Substitutions in a minibinder against a bacterial GIY-YIG domain-containing protein

Target, the GIY-YIG domain-containing protein: MRHFLEKYIQVENMEIKVKIPLKAEIVFQGITISTSPADSGVVWKKEQLGDYSDKSGVYIHHSNNKILYIGKTTSGQYENFGERLRREFQERASGDSELYRLLKSQKGIIKTYFYDLDDLDMMIDSGSIELSKERKALIIEQILIGIFLPEGNKI

Starting binder: MSERRRERRRRLRELEARLDRLKAHIRREYRENGGEIDLDEVFAEIAEFGYELNLFLRFIANSSNADDDDDDDDDDELYEAAIRVANSLS

Backbone model:
């Protein structure tokens, strides 16, 4: 009797664990960082990107309940997430661009989501059709831009 | 105009309509949630669309092998179709 009740307790604990959002277990890999606007640019550190600093793919800037910008990098020495953020967050590297000004003007935390080419490759199963990872990333970027129409993509 | 080319256009329009409905659904959720977004859910829906896109690309590839009278096409046609579908709304 007692061992039988202990089994039922374990099953109930499993049931509680199953109520954890299933999305968290099937979420596509990626990273998110938080950065802060300031007078001299967006405050960030390259270390926040970890291994993603040298990766390429799609990224999304979000602040104040609004998607601000959706961008894409491709593989290459100067086409990685780290170099792209440097150009967008730092005054000198940005050339005082309209995107830099938009990001710097935010009154709250900017969250940036990053999905590299391998993360994105899983989203479009091209089967036997040879659709490159770069082409998949472009398709996904264009779908996202078409959905959200971010202010930063219009300037 | 061959029946195969007409079928390609019909399927492309269906895929574009599917994407339009996907975009409208996600955009509605975004607005109703005050600009908050569940990117895991958005990417899950995009992955479902990617499956439909794969079916279309496979159909185009099979059709191209049989029809030699017009376009040369292949990779560029497939790429342009995928991009046009991605850009069907602005």
């Amino acid at each position: 009797m007692r061992h039988f009740l202990e089994k039922y307790i374990q099953v109930e604990n499993m049931e509680i664990k199953v109520k954890i959002p299933l999305k968290a277990e099937i979420v596509f890999q990626g990273i998110t960082i938080s950065t802060s606007p300031a007078d001299s640019g967006v405050v960030w550190k390259k270390e926040q990107l970890g291994d993603y600093s040298d990766k390429s793919g799609v990224y999304i800037h979000h602040s104040n309940n609004k998607i601000l910008y959706i961008g894409k990098t491709t593989s290459g020495q100067y086409e990685n997430f780290g170099e792209r953020l440097r150009r967008e967050f730092q005054e000198r590297a940005s050339g005082d661009s309209e995107l830099y000004r938009l990001l710097k003007s935010q009154k709250g935390i900017i969250k940036t989501y990053f999905y590299d080419l391998d993360d994105l490759d899983m989203m479009i199963d091209s089967g036997s059709i040879e659709l490159s990872k770069e082409r998949k990333a472009l398709i996904i970027e264009q779908i996202l831009i078409g959905i959200f129409l971010p202010e930063g993509n219009k300037i | 105009m061959s029946e195969r080319r007409r079928e390609r256009r019909r399927r492309l329009r269906e895929l574009e309509a599917r994407l339009d409905r996907l975009k409208a659904h996600i955009r509605r959720e975004y607005r109703e949630n005050g600009g908050e977004i569940d990117l895991d859910e958005v990417f899950a829906e995009i992955a479902e669309f990617g499956y439909e896109l794969n079916l279309f690309l496979r159909f185009i590839a099979n059709s191209s092998n049989a029809d030699d009278d017009d376009d040369d096409d292949d990779d560029d046609e497939l790429y342009e179709a995928a991009i046009r579908v991605a850009n069907s709304l602005s």

All structures and outcomes here are model-based predictions, untested by experiment.

Q: Does changing the binder's Arg58 to Met weaken binding?

A: Yes, it is predicted to. Arg58, in helix 2, only grazes the target's Ile129, and the mutant cannot be placed reliably on the target. Losing the charge may matter, but so faint a contact explains little.

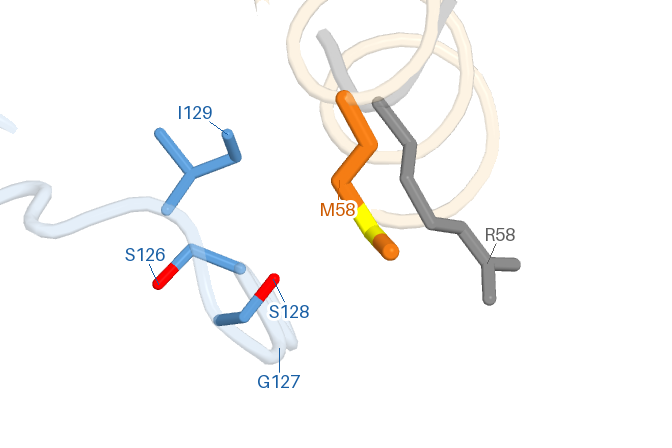
Arg58 to Met, overlaid on the earlier pose near target Ser128 and Ile129, with the old side chain gray, the new one orange and target residues blue. In every panel, a dashed line is a polar contact in that particular model; a bond that most other predictions lack is treated as absent in the text.

Q: Is the mutant with Phe43 to Leu and Phe49 to Arg worse at binding than the starting design?

A: Yes, it is predicted to be far worse. In helix 2, Phe43 rests against the target's Phe28, Tyr115, Met123 and Leu144, and Phe49 against its Ile143. The mutant's binding mode is uncertain. Shrinking one hydrophobic side chain or putting a charge beside Ile143 could each be responsible.

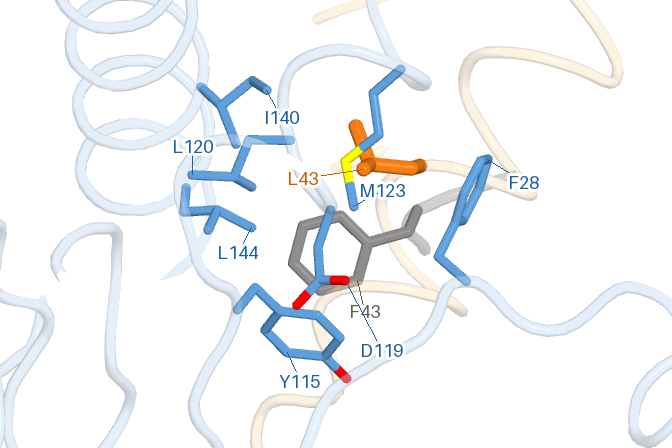
Phe43 to Leu, overlaid on the earlier pose among target Phe28, Tyr115, Met123 and Leu144.

Q: In what direction, if any, would Ala86 to Arg move binding?

A: Downward, by prediction. Ala86, in helix 3, lies against the target's Gln142, and with Arg no dependable complex emerges. A long, charged side chain may be hard to fit where a methyl group sat.

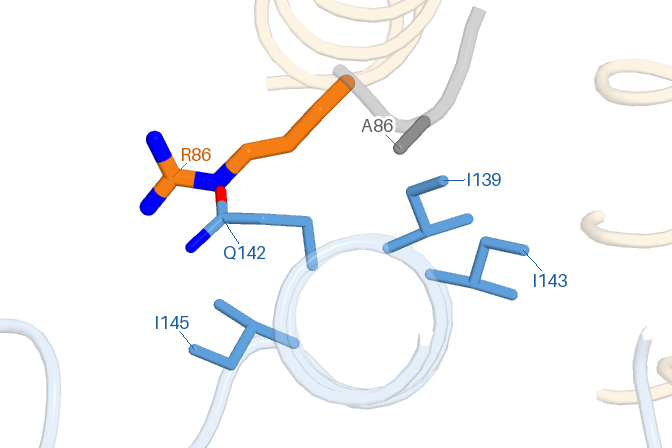
Ala86 to Arg, overlaid on the earlier pose near target Ile139, Gln142 and Ile143.

Q: Do Leu39 to Ile and Leu53 to Ile together weaken or strengthen binding?

A: They are expected to weaken it. In helix 2, Leu39 meets the target's Ile60 and Tyr113, and Leu53 its Ile139. The mutant's position is unresolved. Ile is just as hydrophobic but branches nearer the backbone, so shape may matter at one or both sites.

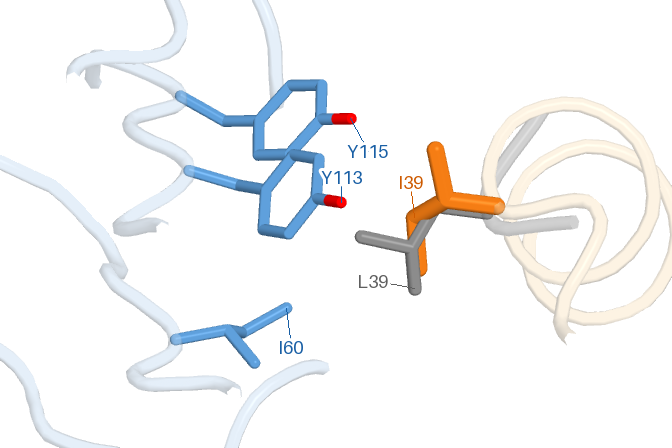
Leu39 to Ile, overlaid on the earlier pose beside target Ile60, Tyr113 and Tyr115.

Q: Is the binder improved by Phe43 to Tyr with Tyr79 to Arg?

A: It appears not; predicted binding worsens greatly, and no trustworthy arrangement is found. Tyr43 adds a hydroxyl at a largely hydrophobic site. In helix 3, Arg79 replaces a ring that lay against the target's Arg135 and Leu138, and could repel Arg135. Either might do the damage.

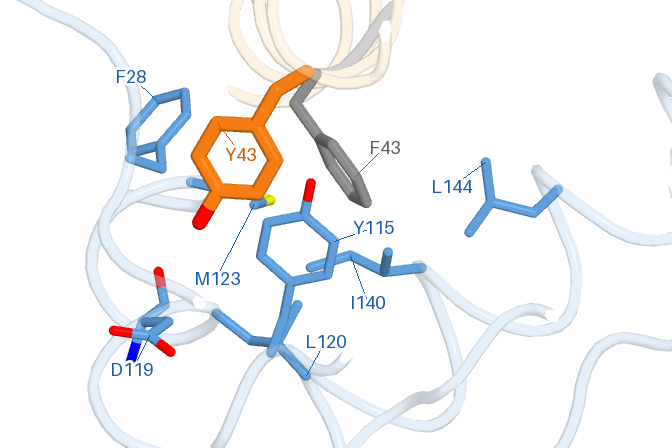
Phe43 to Tyr, overlaid on the earlier pose among target Phe28, Tyr115, Met123 and Leu144.

Q: Does Phe43 to Trp weaken binding?

A: Yes, the predicted loss is large. The mutant cannot be positioned with confidence, which suggests that the hollow formed by the target's Phe28, Tyr115, Met123 and Leu144 does not accommodate a larger rigid ring.

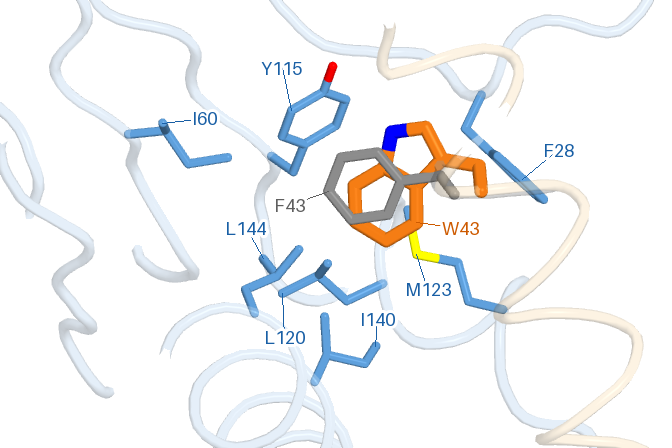
Phe43 to Trp, overlaid on the earlier pose among target Phe28, Tyr115, Met123 and Leu144.

Q: Is the Phe43 to Met mutant worse at binding than the starting design?

A: No, it is predicted to be far better. Met43 touches the same four target residues as Phe did. Binder Leu39 now also reaches target Phe148 and binder Ile46 reaches target Met123, while binder Tyr79 loses target Leu138. A flexible, unbranched chain may fit this hollow better than a ring or branched Leu, letting its neighbours settle closer. This becomes the best design so far, and Met43 is carried forward.

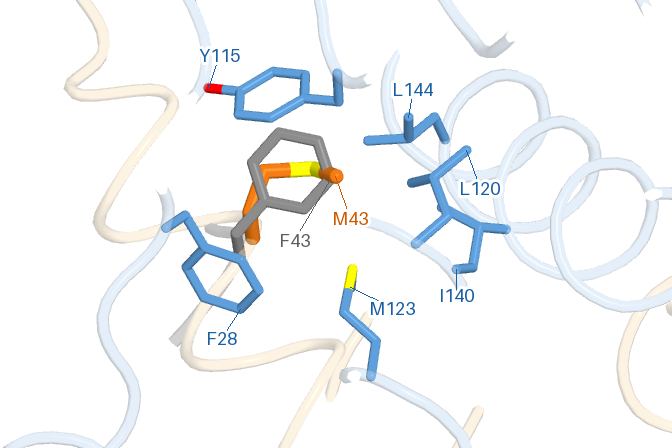
Phe43 to Met, with the old binder overlaid on the new pose among target Phe28, Tyr115, Met123 and Leu144.

Q: In what direction, if any, would Phe49 to Met with Ser63 to Thr move binding?

A: Sharply downward from the best design so far, in the prediction. Phe49 covered the target's Ile143, while Ser63, also in helix 2, had no lasting target contact. The mutant's placement is doubtful. Loss of the ring is a plausible cause, though Thr63 could also disturb the helix.

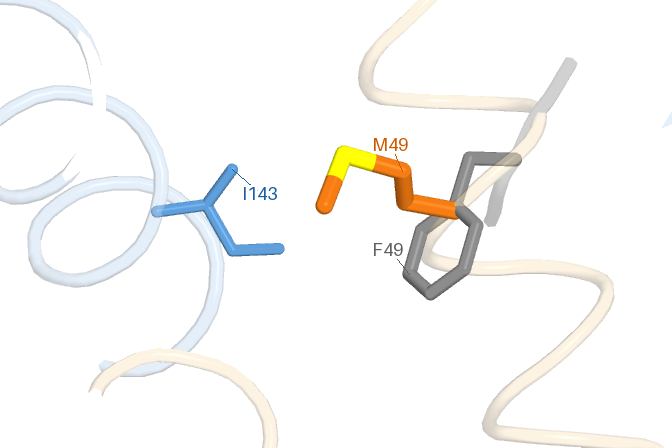
Phe49 to Met beside target Ile143.

Q: Do Val42 to Phe and Glu45 to Ser together weaken or strengthen binding?

A: They are predicted to weaken it greatly. In helix 2, Val42 sits against the target's Phe148, and Glu45 has no stable partner on the target. No clear binding mode remains. Phe may crowd the interface, or Ser, a poorer helix former, may loosen the binder.

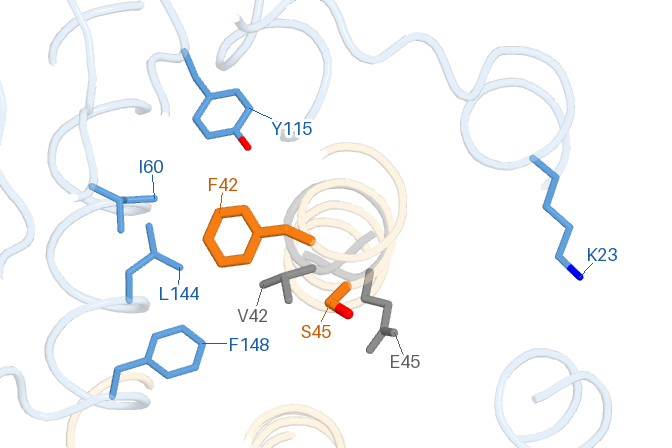
Val42 to Phe and Glu45 to Ser, with target Lys23, Leu144 and Phe148.

Q: Is the binder improved by Arg27 to Leu with Ala86 to Arg?

A: It appears not; computed binding is far worse. Arg27, in helix 1, hydrogen-bonds to the backbone of the target's Gly146 and Ile147. Leu still touches Ile147, but its side chain cannot make those bonds. Ala86 now lies against target Ile139, whereas Arg86 only brushes target Gln142. The binder shifts, gaining some contacts, but its Leu19, Tyr30 and Leu39 lose packing with target Ile143, Ile67 and Phe148, respectively. Arg86 was already unfavorable alone, so Leu27's share is uncertain.

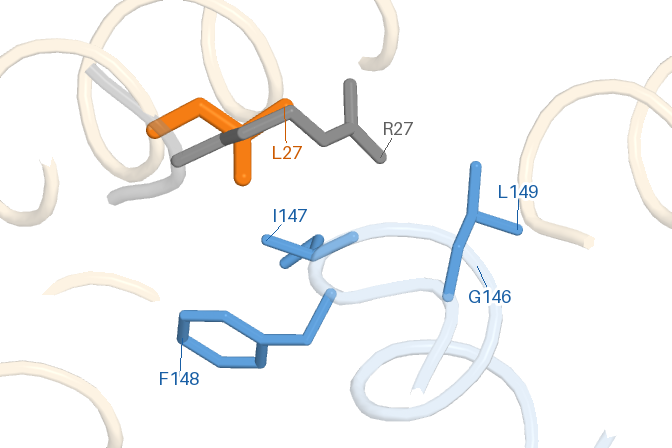
Arg27 to Leu beside target Gly146, Ile147 and Phe148.

Q: Does Arg18 to Met weaken binding?

A: No, predicted binding looks unaffected. Arg18, in helix 1, had no persistent target contact, and Met18 reaches the target's Leu5. Binder Leu22 and His25 gain target Phe4, and binder Asp40 gains target Phe28, while binder Leu39 loses target Phe148. The added contacts bring no net benefit, and Arg18 stays.

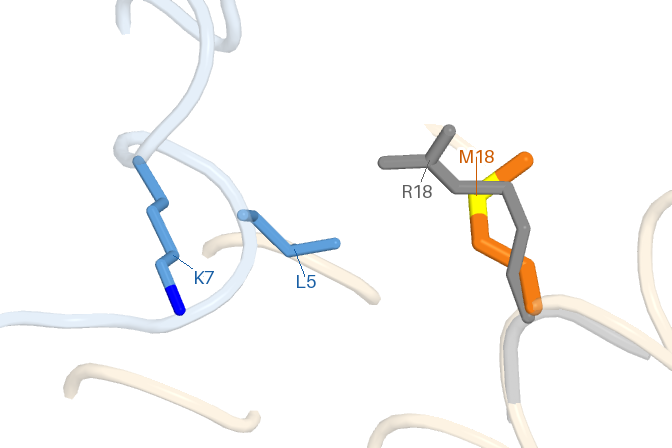
Arg18 to Met near target Leu5 and Lys7.

Q: Is the mutant with Gly50 to Leu and Asp72 to Gln worse at binding than the best design so far?

A: No, it is predicted to be better. Gly50, in helix 2, scarcely reached the target's Met123 and Ile124, whereas Leu50 nestles against its Ile139 and Ile140. Position 72, in helix 3, makes no steady contact either way. The binder shifts: its Asp40 gains target Gln29 and a hydrogen bond to target Tyr115, and its Met43 trades target Met123 for Ile140. Binder Val42 and Ile46 lose target Phe148 and Met123, respectively. Filling a hydrophobic gap with a good helix former is the likelier explanation, though neither substitution is tried alone. Both are carried forward with Met43 in the new best design so far.

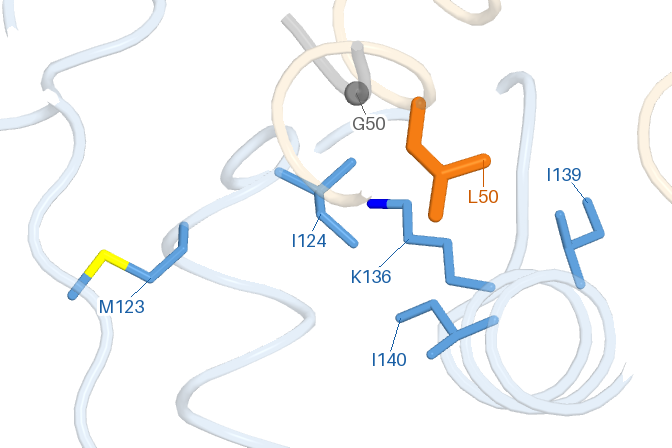
Gly50 to Leu among target Met123, Ile124, Ile139 and Ile140.

Q: In what direction, if any, would Asp76 to Glu with Ala86 to Gly move binding?

A: In neither; predicted binding stays about the same. Position 76, in helix 3, keeps its charge and stays clear of steady contact. Gly86 only skims the target's Ile139 and Ile143, where Ala pressed on Ile139, and binder Asn54 loses packing with target Asp125. The Ala methyl seems to contribute little. Neither substitution is kept.

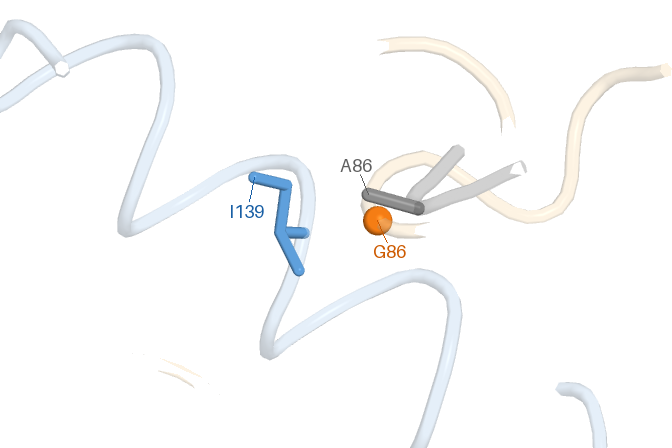
Ala86 to Gly beside target Ile139.

Q: Does Ile46 to Trp weaken or strengthen binding?

A: It weakens it greatly in the model. Ile46, in helix 2, contacts the target's Ile143 and Leu144, and Trp adds its Ile140 and Ile147. But the binder moves. Despite new contacts elsewhere, its Leu19 and Tyr30 lose packing with target Ile143 and Ile67, and its Gly35 loses a backbone hydrogen bond to target His62. The bulky ring probably levers these anchors away.

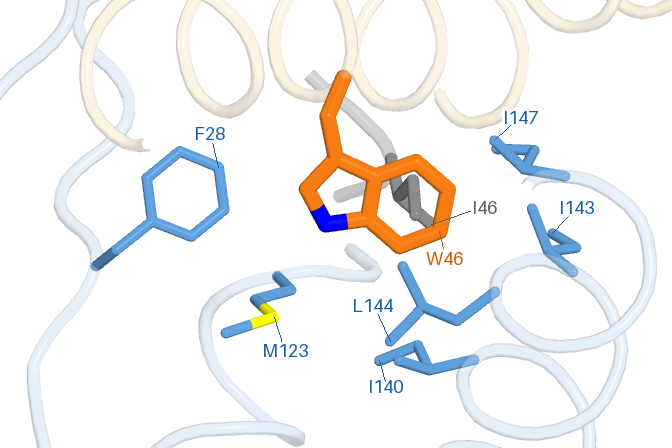
Ile46 to Trp among target Ile140, Ile143, Leu144 and Ile147.

Q: Is the binder improved by Asp40 to Asn?

A: It appears not; predicted binding hardly changes. Asp40, in helix 2, touches the target's Gln29 and hydrogen-bonds to its Tyr115 through both backbone and side chain. Asn keeps the side-chain bond and meets target Met14 and Ile16 instead of Gln29. The pose shifts and sheds some packing, including binder Met43 against target Leu144. The negative charge seems dispensable, but Asp40 stays.

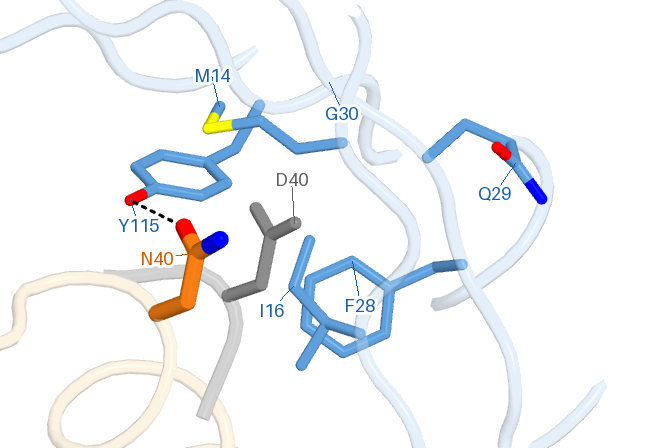
Asp40 to Asn near target Met14, Ile16, Gln29 and Tyr115.

Q: Does Ala86 to Phe weaken binding?

A: Yes, it is expected to. Phe, like Ala, contacts the target's Ile139. Binder Leu57 gains target Ile129, and binder Glu48 loses target Ile26. These changes do not clearly explain the drop, but the results with Arg and Gly also suggest that position 86 prefers a small residue.

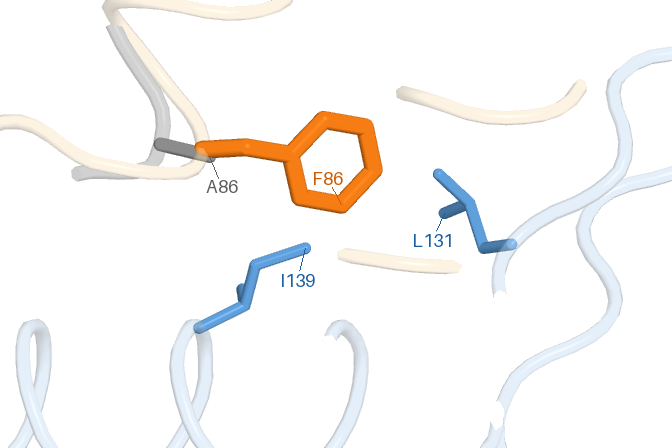
Ala86 to Phe near target Leu131 and Ile139.

The best design overall carries Phe43 to Met, Gly50 to Leu and Asp72 to Gln. It is predicted to bind far better than the start, with a confidently modelled interface.

Final binder: MSERRRERRRRLRELEARLDRLKAHIRREYRENGGEIDLDEVMAEIAEFLYELNLFLRFIANSSNADDDDDQDDDDELYEAAIRVANSLS

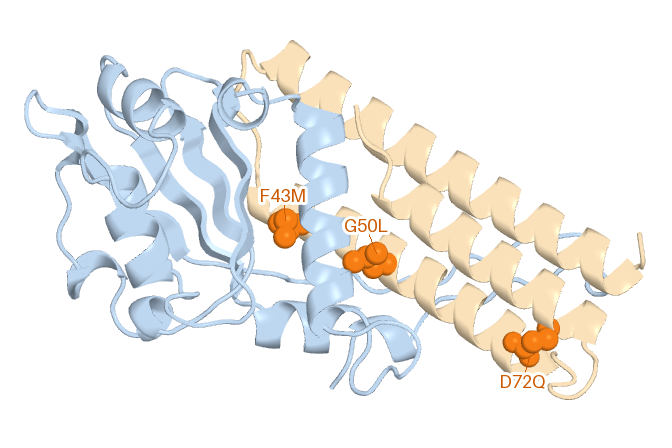
The whole final complex, with the target pale blue, the binder pale orange and the side chains that differ from the start as orange spheres.

For this target, the predictions favor well-fitted hydrophobic side chains along its helix from Ile139 to Phe148 and the neighbouring strands. Binder helix 2 carries much of the interface: flexible Met43 against target Phe28, Tyr115, Ile140 and Leu144, and medium-sized Ile46 against target Ile143 and Leu144. Paired substitutions suggest, less firmly, Leu at binder positions 39, 50 and 53, Val at 42 and Phe at 49.

Polar contacts border this core in the final model. Binder Arg27, Tyr30 and Gly35 hydrogen-bond to target Gly146 and Ile147, Ile67, and His62, respectively. Binder position 40 bonds to target Tyr115 as either Asp or Asn, while binder Glu48 and Arg58 form salt bridges with target Lys23 and Asp125. The predictions favor keeping Arg58 and a small residue at 86, and avoiding aromatic rings at 43 and Trp at 46, where extra contacts come at the expense of the overall fit.